Acyl carrier proteins carry growing acyl chains on an arm attached to a conserved serine, and in this target, an acyl carrier protein from Pseudoalteromonas, that serine sat within the site facing the binder. The binder was a 122-residue nanobody. Every structure and every change in binding described here was computed, and none was measured.

Target sequence: MKNKQIIKELILIQNPSVDLSNEADFSSSFAELGLDSIDVMTIVLKIKRELGIDINDEQLSKLGTVSELIEFLDNK

Starting nanobody: QVQLVESGGGLVQAGGSLRLSCAASGSIFQLDLMGWYRQAPGKQRELVAVISSGGHAVYADSVEGRSTISSDNAKNTVYLQLSSLKPEDTAVYYCNATEFYGDNWRNRRSYWGQGTQVTVSS

Predicted starting complex, target first:
Amino acid sequence: MKNKQIIKELILIQNPSVDLSNEADFSSSFAELGLDSIDVMTIVLKIKRELGIDINDEQLSKLGTVSELIEFLDNK
Amino acid sequence: QVQLVESGGGLVQAGGSLRLSCAASGSIFQLDLMGWYRQAPGKQRELVAVISSGGHAVYADSVEGRSTISSDNAKNTVYLQLSSLKPEDTAVYYCNATEFYGDNWRNRRSYWGQGTQVTVSS
């Protein structure tokens, strides 16, 4: 996956208490990982800054897990 | 059902300031984020700023340092103070509110105002 490591890093910088040590964690919801809505919006802005990819509200509403976010970004 | 009522837009000279307000009303299950997006002619709608019910805010780079979002949770109202306005801030500003049901991001509901025009003359 092209973006897995950078997205994992962005998440852990935003909230160091998030546990992404197991593959199953990437399929957990953002809330189950402890990422609140402000965390998610901050990560979206960092993705725009770092990768140049703008995720609009409609697209974001379809992304519920870290693995789905990575897949979305890898297909851009 | 959530209704958003926006106000505060208008024409202002560069360097000036505006305060936008947006009140949410209706049946609100659990308000999560409120905030502002904007769309200039020929451009995609972009985030300006959002604030949580806990008072935490996020700002787009284009307005960071020149804007302040604040909330009055008792009134379900948010305010956006824009200062040091530039012609490139000209856009329709849309209020946005989201409701968060449960612990799944997919259960969010999003509501939009009809927009208020901000025009910054040089």

Numbers run sequentially along each chain, without an antibody numbering scheme. The serine is the target's S37, and its largely helical surroundings offered both hydrophobic side chains (I38, V40, M41, L45) and acidic ones (D36, D39, D57, E68). A script chose swaps in the nanobody, each time working from the best design so far, called the reference.

## D32H, Y59W and R106N

The nanobody's D32, in CDR1, hydrogen-bonded to the target's S37, while Y59, in CDR2, grazed L45. R106, in CDR3, made a salt bridge with the target's E68 and a hydrogen bond to the backbone of K62. With all three swapped, predicted binding deteriorated sharply. The design had no reliable placement on the target. Losing the charge opposite E68 may have mattered, but the swaps could not be separated.

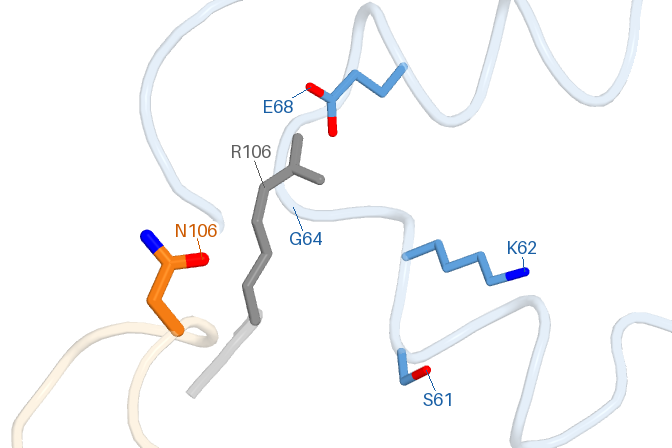
R106N near the target's S61, K62, G64 and E68, with the variant laid onto the earlier pose, the old side chain gray, the new one orange and target residues blue. These views use one predicted model apiece and draw its polar contacts as dashes; the discussion ignores those that don't recur across predictions.

## S52T, Y59T and R106T

Threonine replaced CDR2's S52, which lay against the target's I38, along with Y59 near L45 and R106, the partner of E68. The combination appeared highly detrimental to predicted binding. Again, no dependable pose emerged. Threonine is too short and lacks the charge to stand in for arginine, though either CDR2 swap could also have contributed.

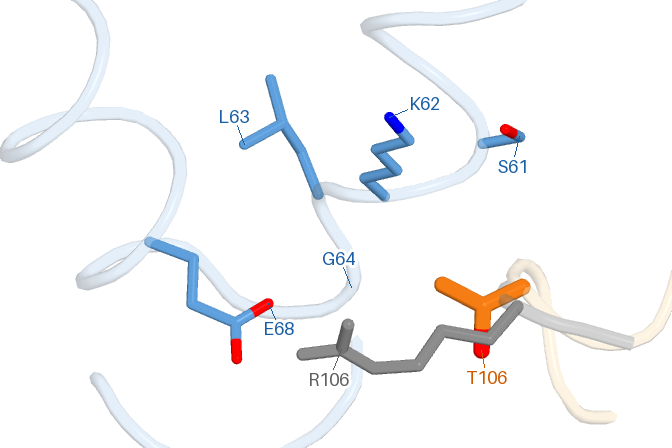
R106T beside the target's S61, K62, L63, G64 and E68.

## A57T

The nanobody's A57, in CDR2, had no lasting contact with the target. A57T was expected to weaken the complex. The threonine only brushed the target's I38, so the contacts did not explain the loss.

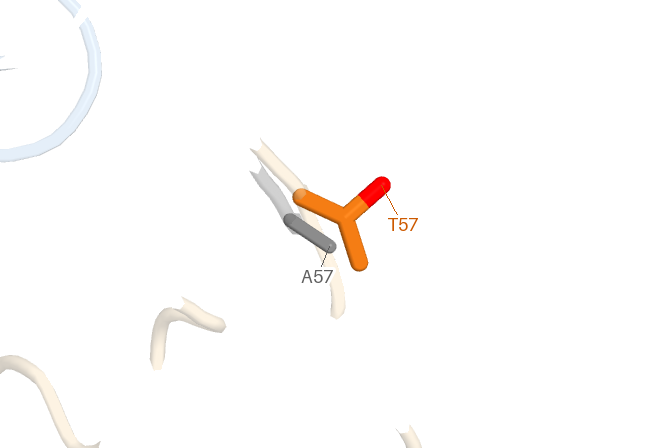
A57T, with no target residue close enough to draw.

## W105Y

CDR3's W105 nestled among the target's F30, S37, V40, L60 and G64 and hydrogen-bonded to the backbone of L60. The W105Y variant's predicted affinity decreased. Tyrosine kept S37, V40 and L60 but lost F30 and G64, and its hydrogen bond went to the backbone of S37. A new salt bridge from the nanobody's R108 to the target's D57 did not compensate. The smaller ring probably filled this pocket less well.

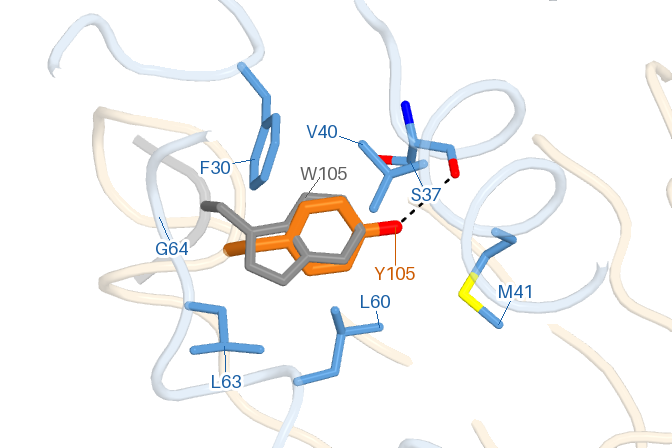
W105Y among the target's F30, S37, V40, M41, L60, L63 and G64.

## V58P, Y59Q and R106I

CDR2's V58 rested on the target's I38 and L45, Y59 skimmed L45, and R106 paired with E68. In the triple variant, modelled recognition of the target was much poorer. No convincing pose was found. Proline may have distorted the CDR2 strand, and isoleucine cannot form a salt bridge, but neither effect was tested alone.

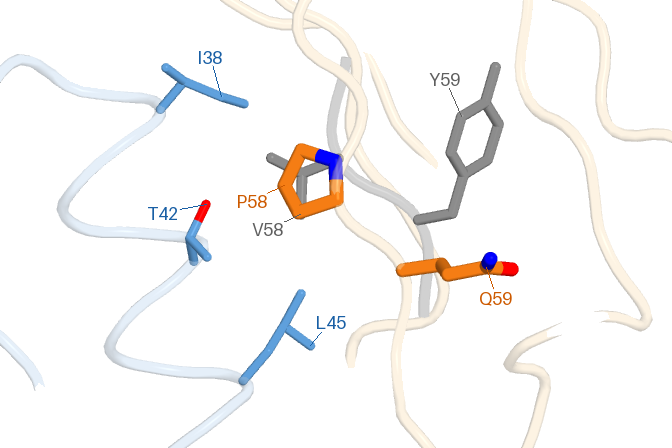
V58P and Y59Q near the target's I38, T42 and L45.

## V50F

V50, in the nanobody's CDR2, made glancing contact with the target's M41. The computed call for V50F was worse. Phenylalanine merely grazed I38, while the nanobody's V58 picked up the target's T42. The ring may have been awkward to accommodate, adding bulk without a snug fit.

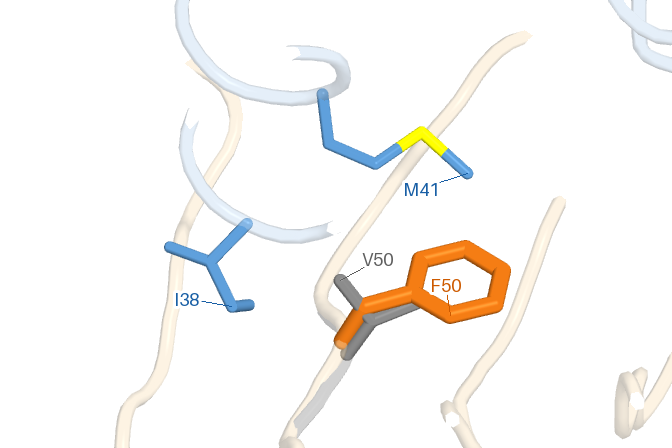
V50F beside the target's I38 and M41.

## L33D

CDR1's L33 sat against the target's S37 and I38. With L33D, predicted binding fell far below the reference. The variant could not be placed with confidence. A carboxylate is a poor neighbor for isoleucine, and the target's nearby D36 and D39 may have repelled it too.

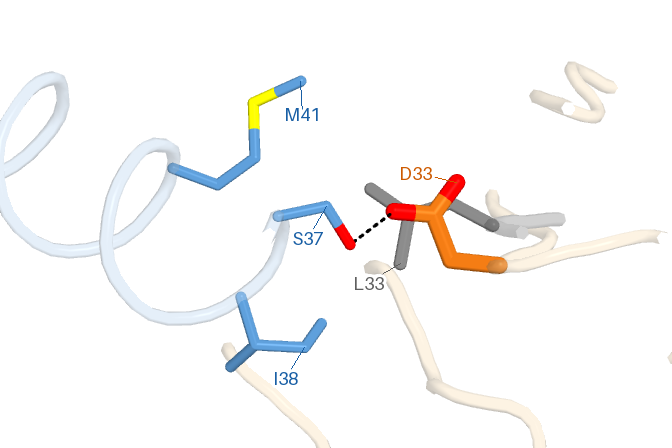
L33D next to the target's S37, I38 and M41.

## W105D

Aspartate replaced the CDR3 tryptophan that occupied the target's pocket around F30, V40 and L60. W105D appeared severely detrimental to modelled binding. Its position on the target became uncertain. Tyrosine had at least retained an aromatic surface, whereas aspartate presumably left the pocket unfilled and brought a charge to a hydrophobic spot.

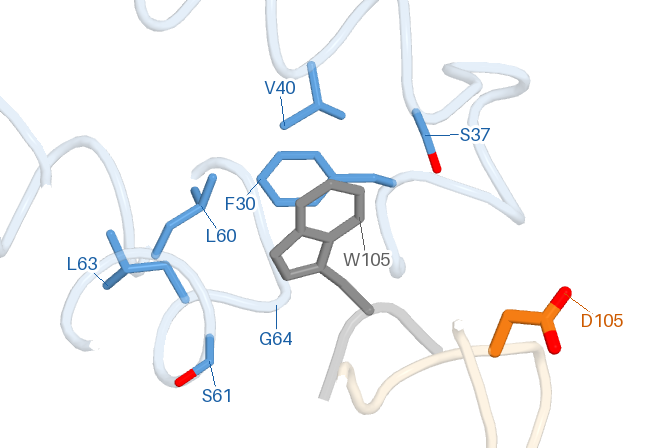
W105D, laid onto the earlier pose, among the target's F30, S37, V40, L60, S61, L63 and G64.

## L33G

This swap removed the CDR1 leucine side chain that touched the target's S37 and I38. L33G was expected to weaken the complex greatly. No trustworthy pose remained. Since glycine adds no charge, the result suggested that leucine's hydrophobic contact mattered in itself, although a floppier loop could also have played a part.

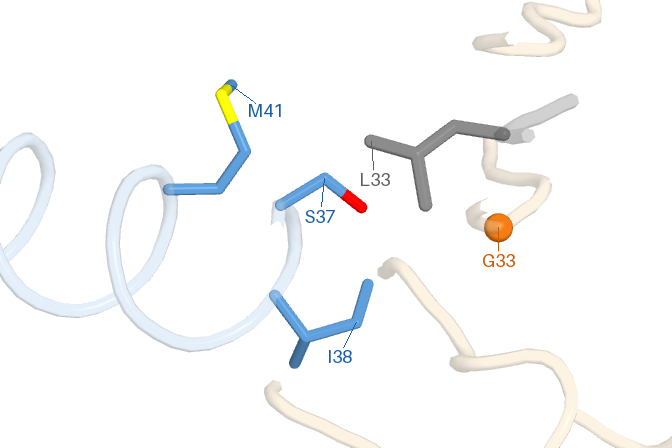
L33G next to the target's S37, I38 and M41.

## D32E

D32E lengthened the CDR1 acid that hydrogen-bonded to the target's S37. The variant's computed affinity decreased. Glutamate kept that bond, and the nanobody's L33 and R108 gained contacts with the target's M41 and D57, respectively. However, W105 lost its hydrogen bond to the target's L60 backbone. The longer side chain may have nudged the nanobody enough to unsettle the tryptophan.

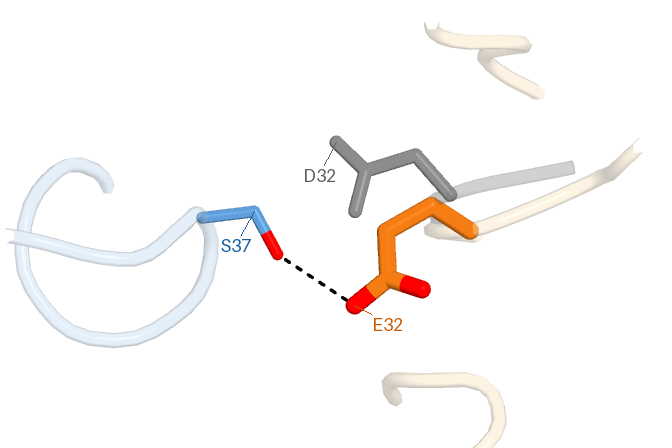
D32E beside the target's S37.

## D32I, D103G and R106K

The nanobody's D32 bonded to the target's S37, CDR3's D103 lightly touched A31, and R106 engaged K62 and E68. In this variant, predicted recognition was far poorer. Isoleucine lost the S37 hydrogen bond and glycine stayed loosely near A31, while lysine kept the E68 salt bridge and lay against K62 and G64. New contacts arose with the target's M41, D57 and S61, but leaving S37 without its aspartate partner may have cost more.

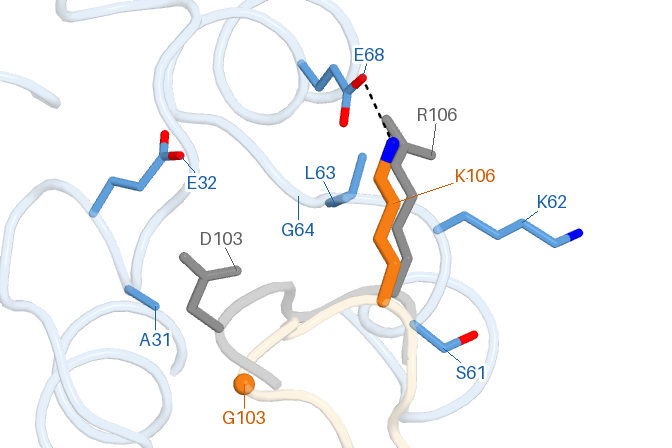
R106K and D103G with the target's A31, E32, S61, K62, L63, G64 and E68.

## R106K

Here the only change was to the CDR3 arginine that bonded to the target's E68 and the backbone of K62. The prediction for R106K came out better, and it became the reference. Lysine gave up the backbone hydrogen bond, kept the salt bridge and settled along K62 and G64. Its slimmer side chain probably fitted that surface while preserving the charge. This also pointed to D32I, D103G or both as the trouble in the previous design.

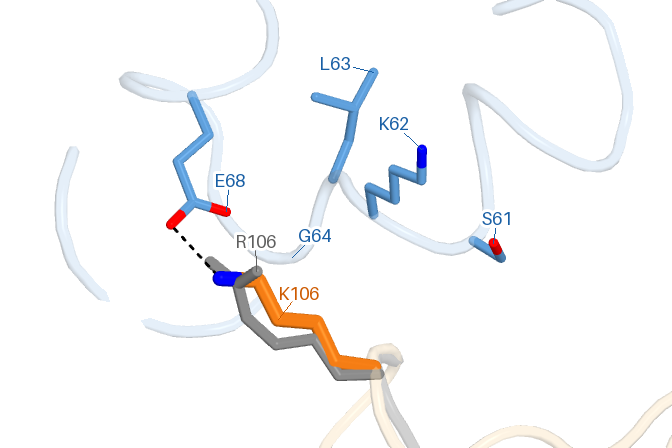
R106K beside the target's S61, K62, L63, G64 and E68.

## H56L, V58Y and F100A

CDR2's H56 leaned on the target's I38, V58 touched I38 and L45, and CDR3's F100 brushed A31. With these swaps, modelled binding deteriorated steeply. The design had no credible pose. Tyrosine may have crowded the target's helix, or removing phenylalanine may have reshaped CDR3, but the cause remained open.

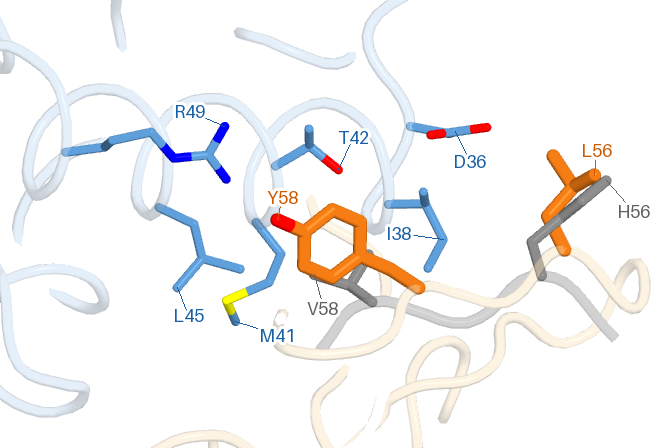
V58Y and H56L near the target's D36, I38, M41, T42, L45 and R49.

## S52D, H56K and N107G

CDR2's S52 and H56 both contacted the target's I38, while CDR3's N107 had no consistent partner. Together, the swaps appeared beneficial to predicted binding, and all three were carried forward. Both new CDR2 residues still touched I38. K56 formed a salt bridge with the target's D36, although D52 put a like charge near that same acid. G107 stayed free of regular contacts, and the nanobody's V58 shifted from I38 and L45 to T42. The salt bridge was a plausible source of the gain, but no swap was isolated.

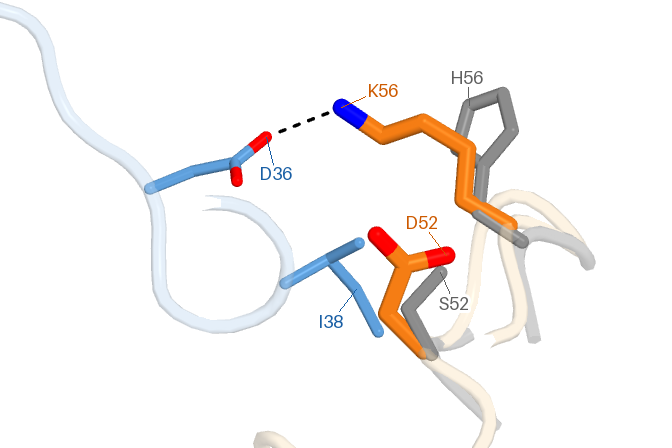
H56K and S52D beside the target's D36 and I38.

## V58A

CDR2's V58 now rested against the target's T42. V58A was expected to strengthen the complex, and this design took over as the reference. Alanine made only light contact with I38, T42 and L45, but the nanobody's K56 gained a salt bridge to the target's D39. Trimming the side chain may have let CDR2 settle where the lysine could reach both acids.

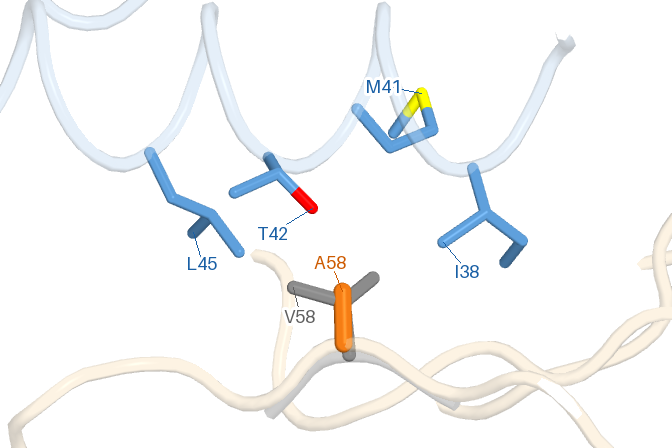
V58A facing the target's I38, M41, T42 and L45.

## D103Y, G107Y and S110D

In CDR3 of the reference, D103 lay against the target's A31, G107 skimmed S61, and S110 hydrogen-bonded to D57. The triple variant's predicted affinity decreased. Y103 only grazed S29 and A31, and neither Y107 nor D110 held a contact. The nanobody's framework R45 gained a salt bridge with the target's D57, which apparently did not offset the contacts lost along CDR3.

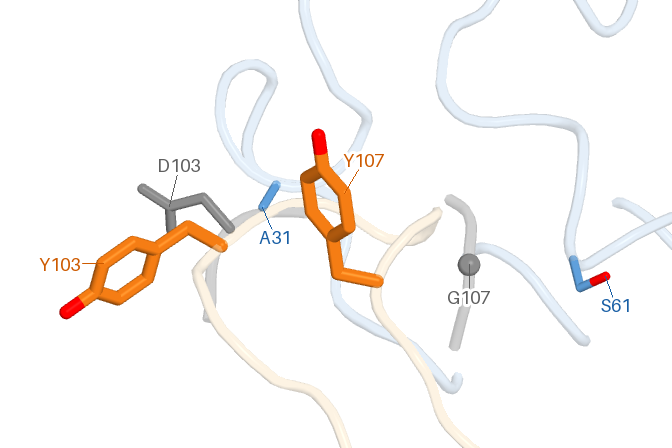
D103Y and G107Y near the target's A31 and S61.

## D52V, K56R and S110D

The nanobody's D52 touched the target's I38 close to D36, K56 touched I38 and bridged D36 and D39, and S110 bonded to D57. In this variant, computed recognition was much poorer. Valine and arginine kept I38, arginine kept both salt bridges, and the nanobody's R45 again paired with D57. D110, however, traded a hydrogen bond for a like charge near D57. That made S110D a suspect, as it occurred in the previous design too, but it was never tried alone.

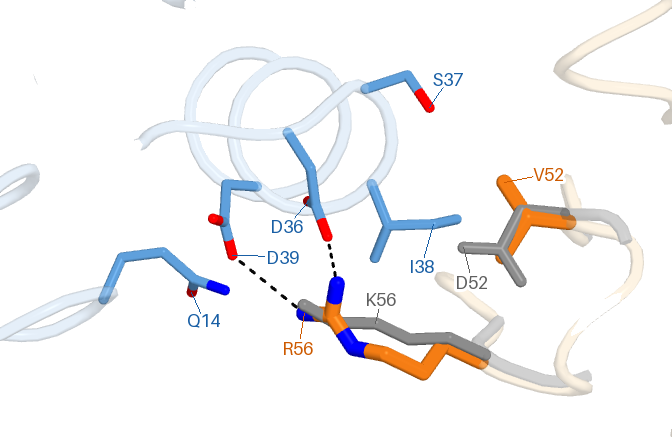
K56R and D52V with the target's Q14, D36, S37, I38 and D39.

## L33W

Tryptophan replaced the CDR1 leucine lying against the target's S37 and I38. The predicted verdict on L33W was worse. The ring kept S37 and reached M41 but lost I38, while the nanobody's A58 pressed against the target's T42. The setback was milder than with aspartate or glycine, suggesting that hydrophobic bulk helped here but leucine's shape fitted best.

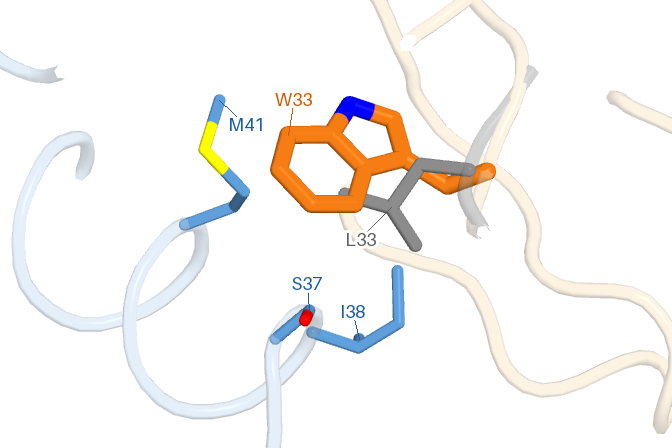
L33W next to the target's S37, I38 and M41.

## What this target wants

The best design overall was the one reached with V58A, carrying S52D, H56K, V58A, R106K and N107G. It was predicted to bind far better than the starting nanobody, with a confidently modelled interface.

Final nanobody: QVQLVESGGGLVQAGGSLRLSCAASGSIFQLDLMGWYRQAPGKQRELVAVIDSGGKAAYADSVEGRSTISSDNAKNTVYLQLSSLKPEDTAVYYCNATEFYGDNWKGRRSYWGQGTQVTVSS

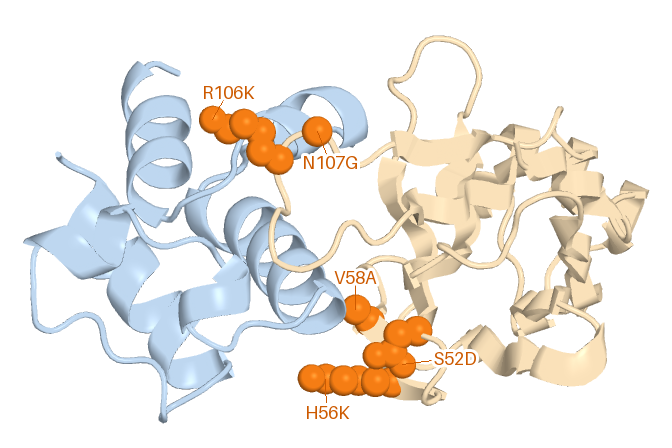
The whole final complex, with the target pale blue, the nanobody pale orange and the side chains that differ from the start shown as orange spheres.

At the center, the predictions favored keeping three of the nanobody's original residues. W105 filled the target's pocket of F30, S37, V40 and L60, finally hydrogen-bonding to the backbones of L60 and L63. L33 offered a medium-sized hydrophobic side chain to S37 and I38, and D32 gave S37 a short hydrogen-bonding partner.

Around that core, they favored positive charges opposite the target's acids: K106 for E68 and, on less direct evidence, K56 for D36 and D39. Along the target's helix from I38 to L45, smaller side chains were preferred, with alanine ahead of valine at nanobody position 58 and valine ahead of phenylalanine at 50. The framework added salt bridges from E46 and D61 to the target's K48 and R49, though these were never varied.

The predictions argued against shrinking W105, putting an acid at 33 or 105, making L33 much smaller or larger, lengthening D32, or replacing A57 with threonine. More tentatively, since these swaps only came in combinations, they discouraged a neutral residue at 106 and an acid at 110, where serine could hydrogen-bond to the target's D57.